# Mutating a helical minibinder against an XRE family regulator

The target was an XRE family transcriptional regulator from Bacillales, possibly one domain of the full protein.

Target sequence: MKNFGETLKHLRNTHSLRQEDLAHQIGVSRSRINNYENGFSEPDLTTLLELSVFFDVSLDVLIGRTEVFEDETLHNTLVGVQRTYAALNEQQRELFCQRLDYFVKFLGDTIDELP

The site lay in its C-terminal helical region and adjoining loops, where the starting design, a 70-residue minibinder, rested two helices.

Starting design: SSSVERIVRFFDALGRAFMRALARLYRRALRRAGGDRRERRRLRRRYPRLKRRLHRFLRDLKADIRRASQ

Backbone model:
């Protein structure tokens, strides 16, 4: 996510939104939008997916994974996340994101055990 | 109901992808260890344990998702 803050700022400006306006649309504080754009913090998965839907851009574009040589497995996974999220209602989206976040944390812990 | 199974199927597919990634990480770790018998033995013990934990986690996660959707 090296370029996320720059991409977010670009998308916001292209849509003629102030940070406050985007914050209102996504349901977060303006200070959180400012922190994202300046690289002081990273959004959680739910926020990334909401931004992806709001700006109508793929998750790959939002997180800066547009290289020519890419991990096909990772790309297919991110497409699957976006497609699943888009097909769900609001309550199901919350369930999905909570369990996905839990899964990711488990995998991070598991990978750390196999240095 | 069909939406619940969509979520479950997603996690099934994700689990298979990470099982493959775990296998690749294991092979890479074995190559890095080279002739280091202690490190190779440690990896050979850890990898099956991590696989079992992932399988168990996926089973429990899917059951939890189905319960939460009722």
């Amino acid at each position: 996510m090296k370029n996320f803050g720059e991409t977010l700022k670009h998308l916001r400006n292209t849509h003629s939104l102030r940070q406050e306006d985007l914050a209102h649309q996504i349901g977060v504080s303006r200070s959180r939008i400012n922190n994202y754009e300046n690289g002081f913090s990273e959004p959680d998965l739910t926020t990334l997916l909401e931004l992806s839907v709001f700006f109508d851009v793929s998750l790959d574009v939002l997180i800066g994974r547009t290289e020519v040589f890419e991990d096909e497995t990772l790309h297919n996974t991110l497409v699957g996340v976006q497609r699943t999220y888009a097909a769900l209602n609001e309550q199901q989206r919350e369930l999905f994101c909570q369990r996905l976040d839990y899964f990711v944390k488990f995998l991070g812990d598991t990978i750390d055990e196999l240095p | 109901s069909s939406s619940v199974e969509r979520i479950v199927r997603f996690f099934d597919a994700l689990g298979r992808a990470f099982m493959r990634a775990l296998a690749r990480l294991y092979r890479r770790a074995l190559r890095r260890a080279g002739g280091d018998r202690r490190e190779r033995r440690r990896l050979r013990r850890r990898y099956p344990r991590l696989k079992r934990r992932l399988h168990r986690f996926l089973r429990d996660l899917k059951a939890d998702i189905r319960r939460a959707s009722q």

Every structure and effect described here is a prediction, untested by experiment. Each variant was compared with the baseline, the best design up to that point. All target residues mentioned are numbered above 70, and lower numbers belong to the binder.

## Phenylalanine 10 to aspartate, leucine 50 to glutamate

In helix 1, Phe10 lay against the target's Gly80, Val81, Thr84, Phe96 and Leu100. In helix 2, Leu50 met Thr110, Glu113 and Leu114. With both mutations, predicted binding weakened sharply, and the variant could not be placed reliably. Burying carboxylates on largely nonpolar surfaces was probably costly, though either could have been responsible.

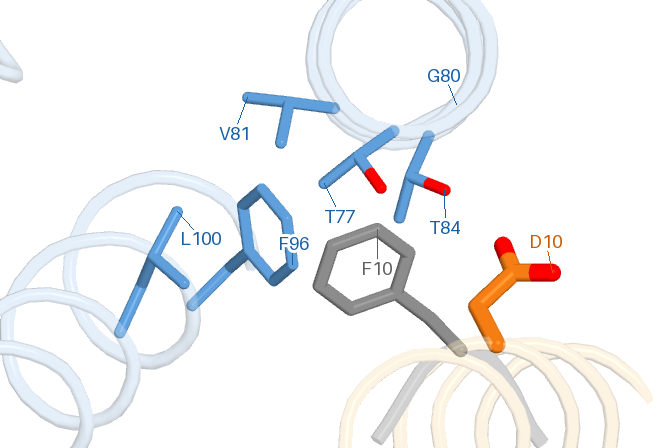
Phenylalanine 10 to aspartate, overlaid on the earlier pose near Val81, Phe96 and Leu100, with the old side chain gray, the new one orange and target residues blue. The close-ups each come from a single predicted structure, whose polar contacts are dashed; a bond that most other predictions lack is treated as absent in the text.

## Arginine 42 to leucine

Arg42, in helix 2, only grazed the target's Glu113 and Pro115. Against the baseline, this variant won on predicted affinity and was carried forward. Leu42 made no lasting contact, but the binder's Ala29 now reached Pro115, suggesting an indirect benefit.

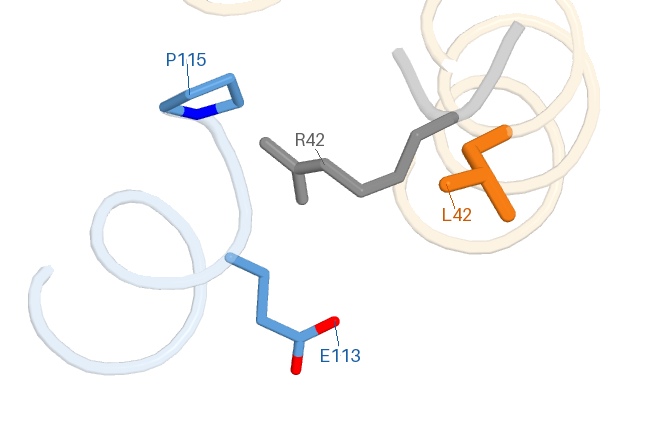
Arginine 42 to leucine, with target Glu113 and Pro115.

## Phenylalanine 57 to leucine, alanine 68 to valine

In helix 2, Phe57 sat among the target's Tyr102, Phe103 and Phe106, while Ala68 touched Leu95. The pair was expected to weaken binding greatly. Leu57 missed Tyr102, Val68 scarcely reached Leu95, and contacts with Glu113 and Pro115 disappeared elsewhere. Poorer packing at either position could have contributed.

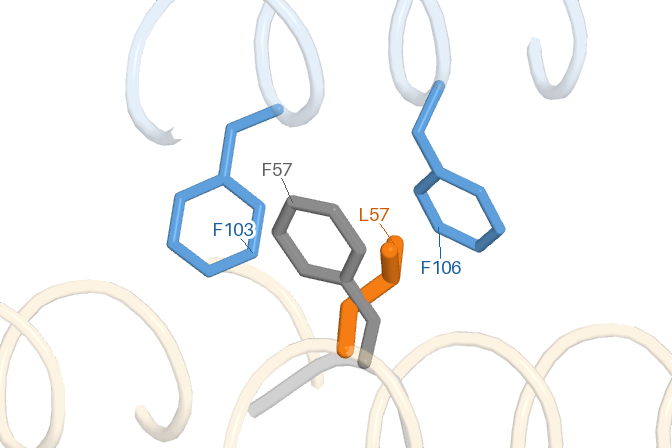
Phenylalanine 57 to leucine near target Phe103 and Phe106, with the old binder overlaid on the new pose.

## Leucine 25 to isoleucine, aspartate 64 to valine

Leu25, in helix 1, contacted the target's Ile111, and Asp64, in helix 2, formed a salt bridge with Arg99. Predicted affinity fell steeply. Ile25 shifted to Leu114, and Val64 touched Arg99 without offering a countercharge. The missing salt bridge was a plausible cause, though not isolated.

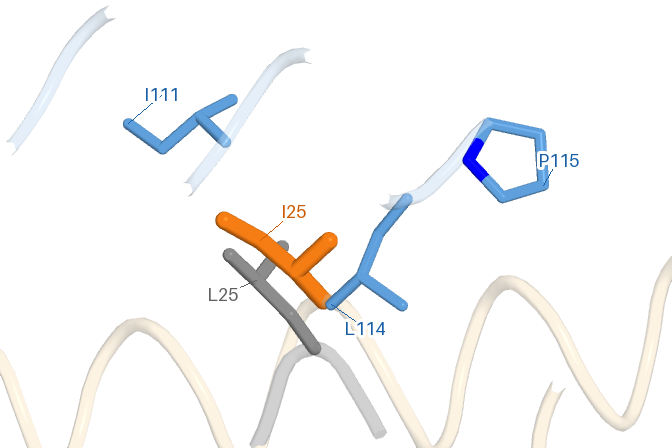
Leucine 25 to isoleucine, with target Ile111, Leu114 and Pro115.

## Arginine 46 to aspartate, phenylalanine 57 to tyrosine

Arg46, in helix 2, hydrogen-bonded to the backbone of the target's Glu113, and Phe57 occupied the aromatic cluster. With these mutations, modelled binding weakened. Asp46 let go of the target and Tyr57 lost Tyr102. An acid near Glu113 and a hydroxyl among the rings could both have been unfavorable.

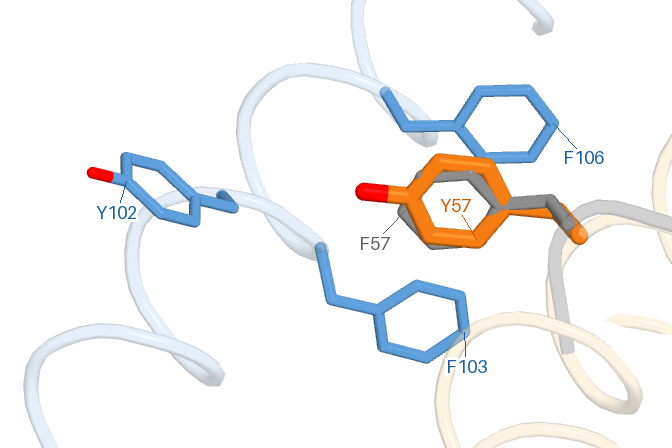
Phenylalanine 57 to tyrosine, with target Tyr102, Phe103 and Phe106.

## Serine 3 to glycine, methionine 19 to leucine

In helix 1, Ser3 hydrogen-bonded to the target's Gln92, while Met19 had no stable partner. This variant beat the baseline on predicted affinity, and both mutations were kept. Gly3 merely brushed Leu88 and Gln92, and Leu19 stayed off the target, so the contacts did not explain the gain.

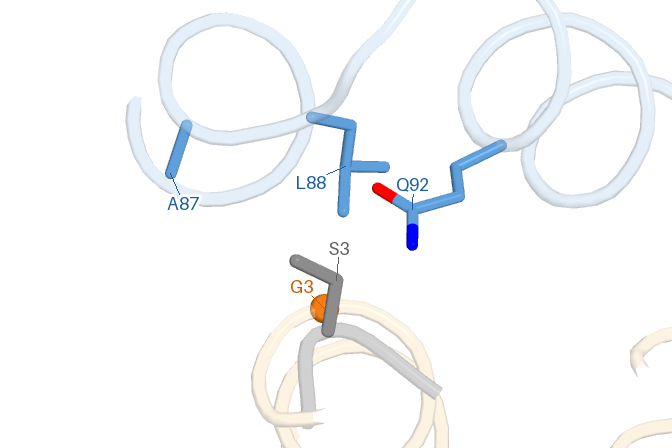
Serine 3 to glycine, with target Ala87, Leu88 and Gln92.

## Tyrosine 26 to phenylalanine

Tyr26, in helix 1, lightly touched the target's Leu114. The mutation was expected to leave binding about as it was, and was not kept. Phe26 and the binder's Leu25 and Ala29 gained Pro115, while Phe10 and Phe18 lost contacts, perhaps an even trade.

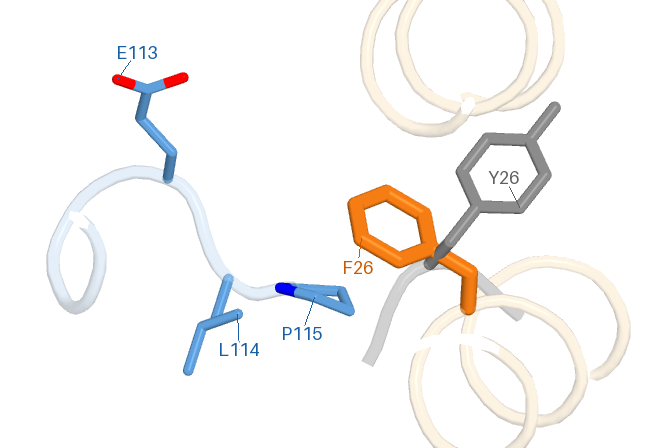
Tyrosine 26 to phenylalanine, with target Glu113, Leu114 and Pro115.

## Tyrosine 26 to phenylalanine, leucine 54 to isoleucine

Tyr26 skimmed the target's Leu114, and Leu54, in helix 2, leaned on Phe106. Predicted affinity was roughly maintained, so the baseline stood. Phe26 again found Pro115 and Ile54 retained Phe106, which apparently accepted either aliphatic shape.

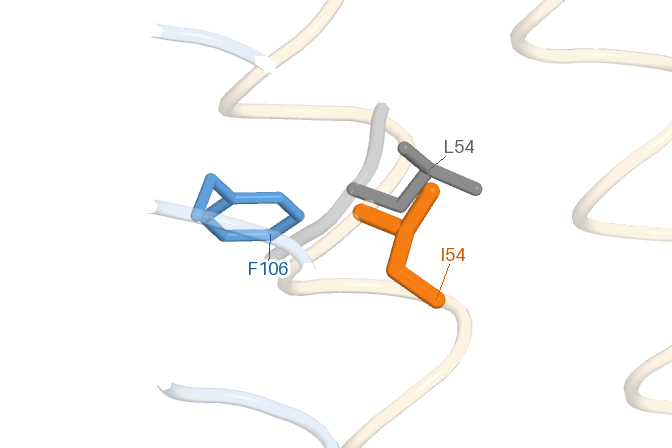
Leucine 54 to isoleucine, with target Phe106.

## Isoleucine 7 to leucine, phenylalanine 57 to methionine

Ile7, in helix 1, nestled against the target's Leu88 and Phe96, and Phe57 against the three aromatics. With both replaced, predicted binding became much weaker. Leu7 and Met57 kept the same partners, though the binder's Leu43 lost Pro115. The contacts explained little, but flexible methionine may have fitted less snugly than a ring.

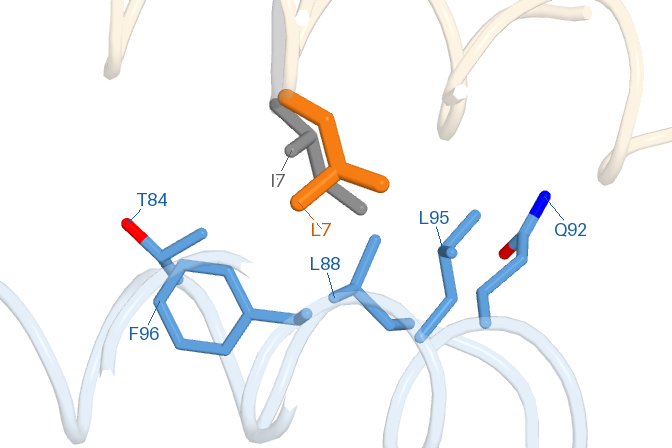
Isoleucine 7 to leucine near target Leu88 and Phe96, with the old binder overlaid on the new pose.

## Phenylalanine 57 to leucine

Here Phe57, which contacted the target's Tyr102, Phe103 and Phe106, was changed alone. The variant lost to the baseline on predicted affinity. Leu57 still reached all three, suggesting that the quality of packing mattered: phenylalanine offers a broad, flat face that leucine lacks.

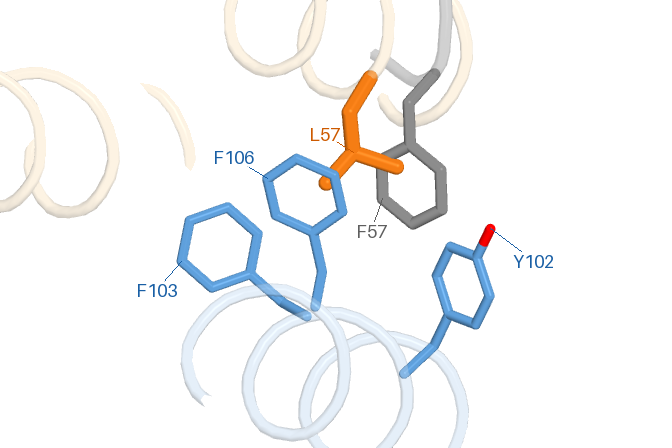
Phenylalanine 57 to leucine, with target Tyr102, Phe103 and Phe106.

## Arginine 49 to tryptophan

Arg49, in helix 2, had no persistent target contact. The mutation was expected to weaken binding. Trp49 only grazed the target's Glu113, while the neighboring Leu50 lost Thr110 and Glu113. The bulky indole may have disturbed existing packing.

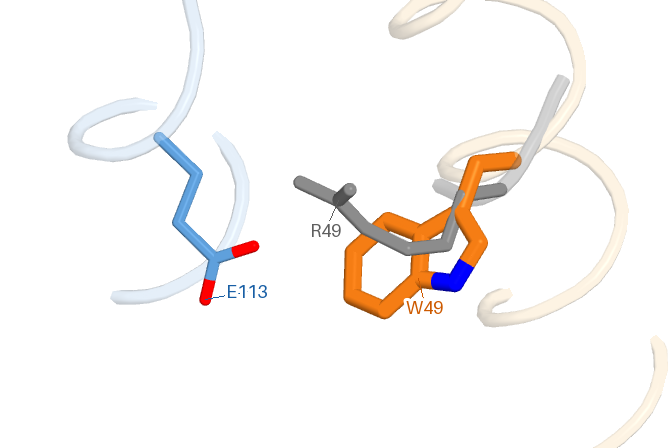
Arginine 49 to tryptophan, with target Glu113.

## Phenylalanine 18 to valine, leucine 22 to valine

In helix 1, Phe18 covered the target's Leu107, Thr110 and Ile111, and Leu22 met Leu114. Predicted affinity increased, and this variant became the baseline. Val18 contacted Phe103 and Leu107, while Val22 hardly reached Leu114. The binder's Leu25 gained Leu114 and Pro115, although some helix 2 contacts lapsed. Together, the smaller side chains may have let the target's tail settle differently.

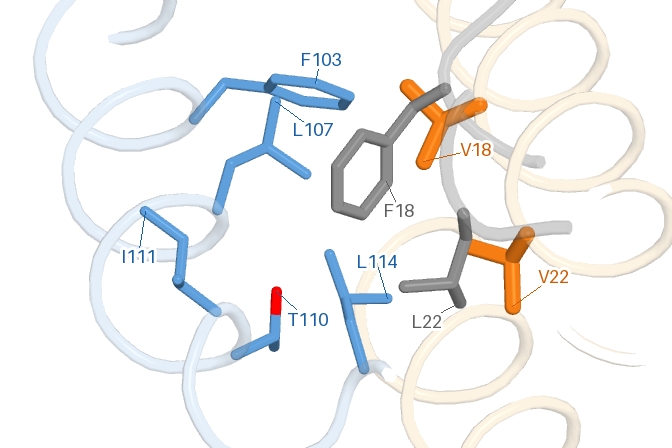
Phenylalanine 18 and leucine 22 to valine, with target Phe103, Leu107, Thr110, Ile111 and Leu114.

## Alanine 17 to leucine, histidine 55 to leucine

Neither Ala17 in helix 1 nor His55 in helix 2 engaged the target. With both mutations, modelled binding persisted essentially unchanged, and neither was kept. Leu17 reached the target's Thr73 and Leu55 found nothing, so this peripheral hydrophobic surface seemed to add little.

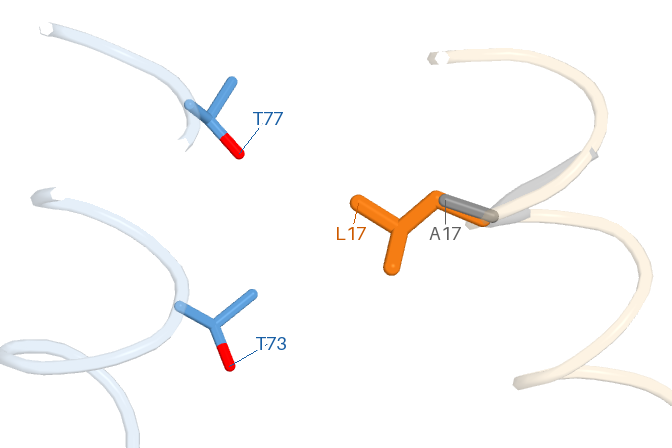
Alanine 17 to leucine, with target Thr73 and Thr77.

## Tyrosine 26 to phenylalanine, serine 69 to glycine

By now Tyr26 rested on the target's Pro115 and hydrogen-bonded to the Glu113 backbone. Ser69, ending helix 2, brushed Leu95. The variant tied on predicted affinity, leaving the baseline in place. Phe26 held Pro115 and Gly69 still brushed Leu95, suggesting that the tyrosine's hydrogen bond was dispensable.

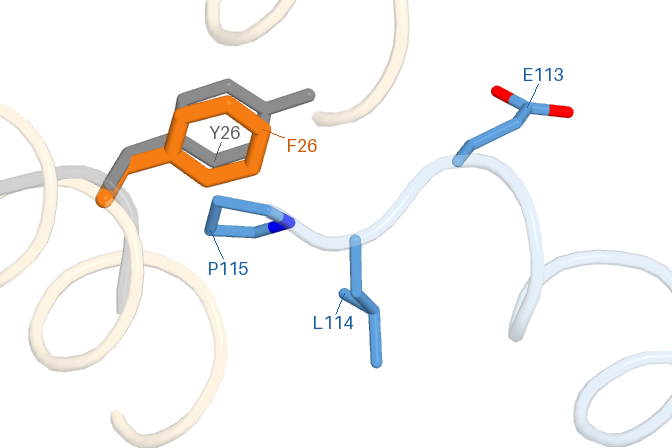
Tyrosine 26 to phenylalanine, with target Glu113, Leu114 and Pro115.

## Leucine 25 to isoleucine, isoleucine 65 to threonine

Leu25 contacted the target's Leu114 and Pro115, and Ile65, in helix 2, lay along Arg99. The pair was expected to weaken binding. Ile25 kept only Pro115, Thr65 hydrogen-bonded to Arg99, and the binder's Arg53 lost Phe106. The new polar bond may not have repaid the lost packing.

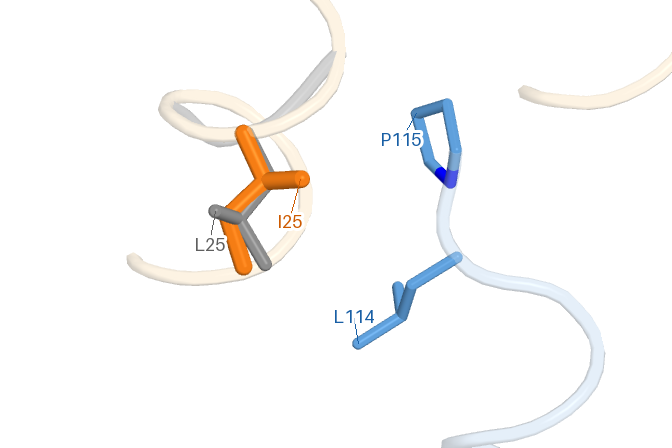
Leucine 25 to isoleucine near target Leu114 and Pro115, with the old binder overlaid on the new pose.

## Arginine 46 to glutamine

Arg46 donated a hydrogen bond to the backbone of the target's Glu113. Predicted affinity decreased. Gln46 made no steady contact, and the binder's Leu25 and Tyr26 lost interactions with the tail. Arginine's reach and charge probably helped secure this acidic end, consistent with the Asp46 variant.

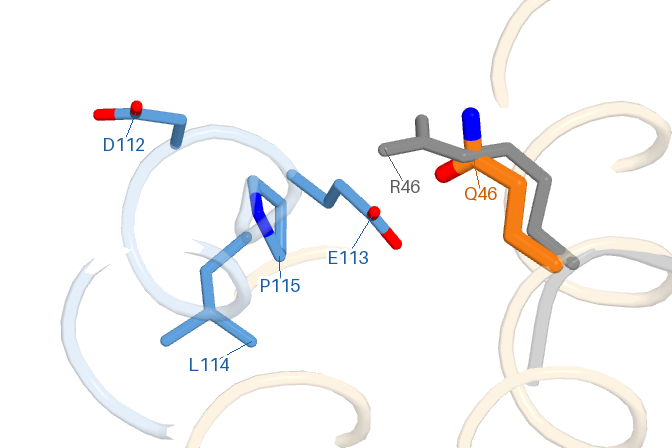
Arginine 46 to glutamine, with target Asp112, Glu113, Leu114 and Pro115.

## Leucine 25 to isoleucine, arginine 53 to lysine

Leu25 touched the target's Leu114 and Pro115, while Arg53, in helix 2, lay on Phe106 and formed a salt bridge with Glu113. With both mutations, predicted binding stayed about level, and the baseline remained. Both replacements preserved those interactions. Ile25 thus looked tolerable, pointing to Val64 and Thr65 as the likelier causes of the earlier losses.

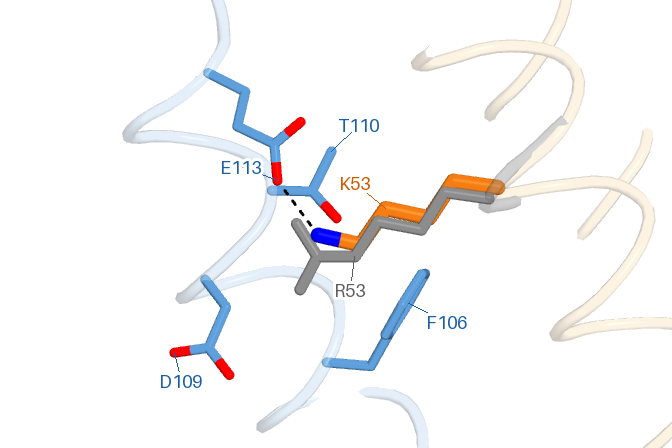
Arginine 53 to lysine, with target Phe106 and Glu113.

## Tyrosine 26 to leucine

Tyr26 bridged the target's Glu113 backbone and Pro115. Against the baseline, this variant lost on predicted affinity. Leu26 held neither, and the binder's Leu25 and Leu50 also lost tail contacts. Since phenylalanine had been tolerated, the ring against proline probably mattered more than the hydroxyl.

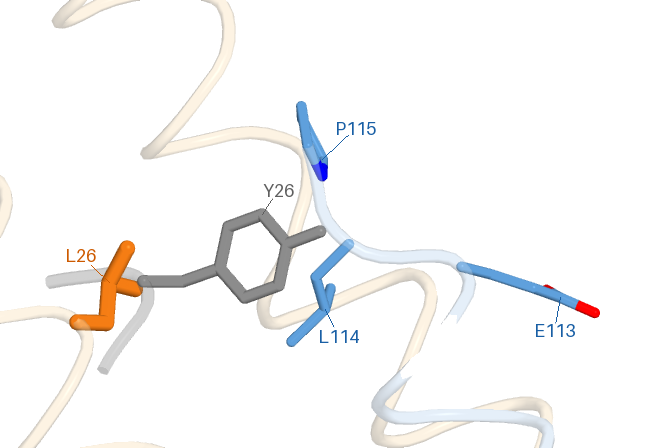
Tyrosine 26 to leucine, with target Glu113, Leu114 and Pro115.

## The final design and what the target wants

The best design carried Gly3, Val18, Leu19, Val22 and Leu42. It was predicted to bind far better than the start, with a confidently modelled interface.

Final design: SSGVERIVRFFDALGRAVLRAVARLYRRALRRAGGDRRERRLLRRRYPRLKRRLHRFLRDLKADIRRASQ

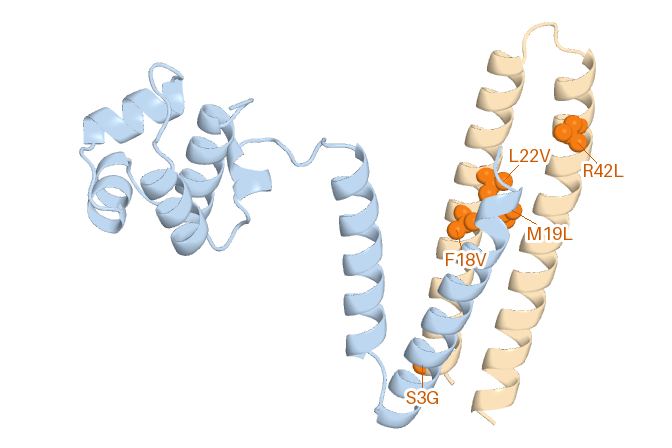
The final complex, with the target pale blue, the binder pale orange and side chains differing from the start as orange spheres.

The predictions favored a hydrophobic core, with the binder's Ile7, Phe10, Phe11 and Leu14 covering the target surface around Leu88, Phe96, Leu100 and Phe103. Position 57 did best as phenylalanine against Tyr102, Phe103 and Phe106, while 54 accepted leucine or isoleucine.

Toward the target's tail, they favored valines at 18 and 22 as a pair, an aliphatic residue at 25, an aromatic ring at 26 against Pro115, arginine at 46 and either arginine or lysine at 53 facing Glu113. Paired mutations suggested, less firmly, keeping Asp64 and Ile65 beside the target's Arg99.

The predictions argued against acids at 10 and 50 together, shorter polar residues at 46, tryptophan at 49 and leucine at 26 or 57. Extra contacts alone did not ensure better predicted binding.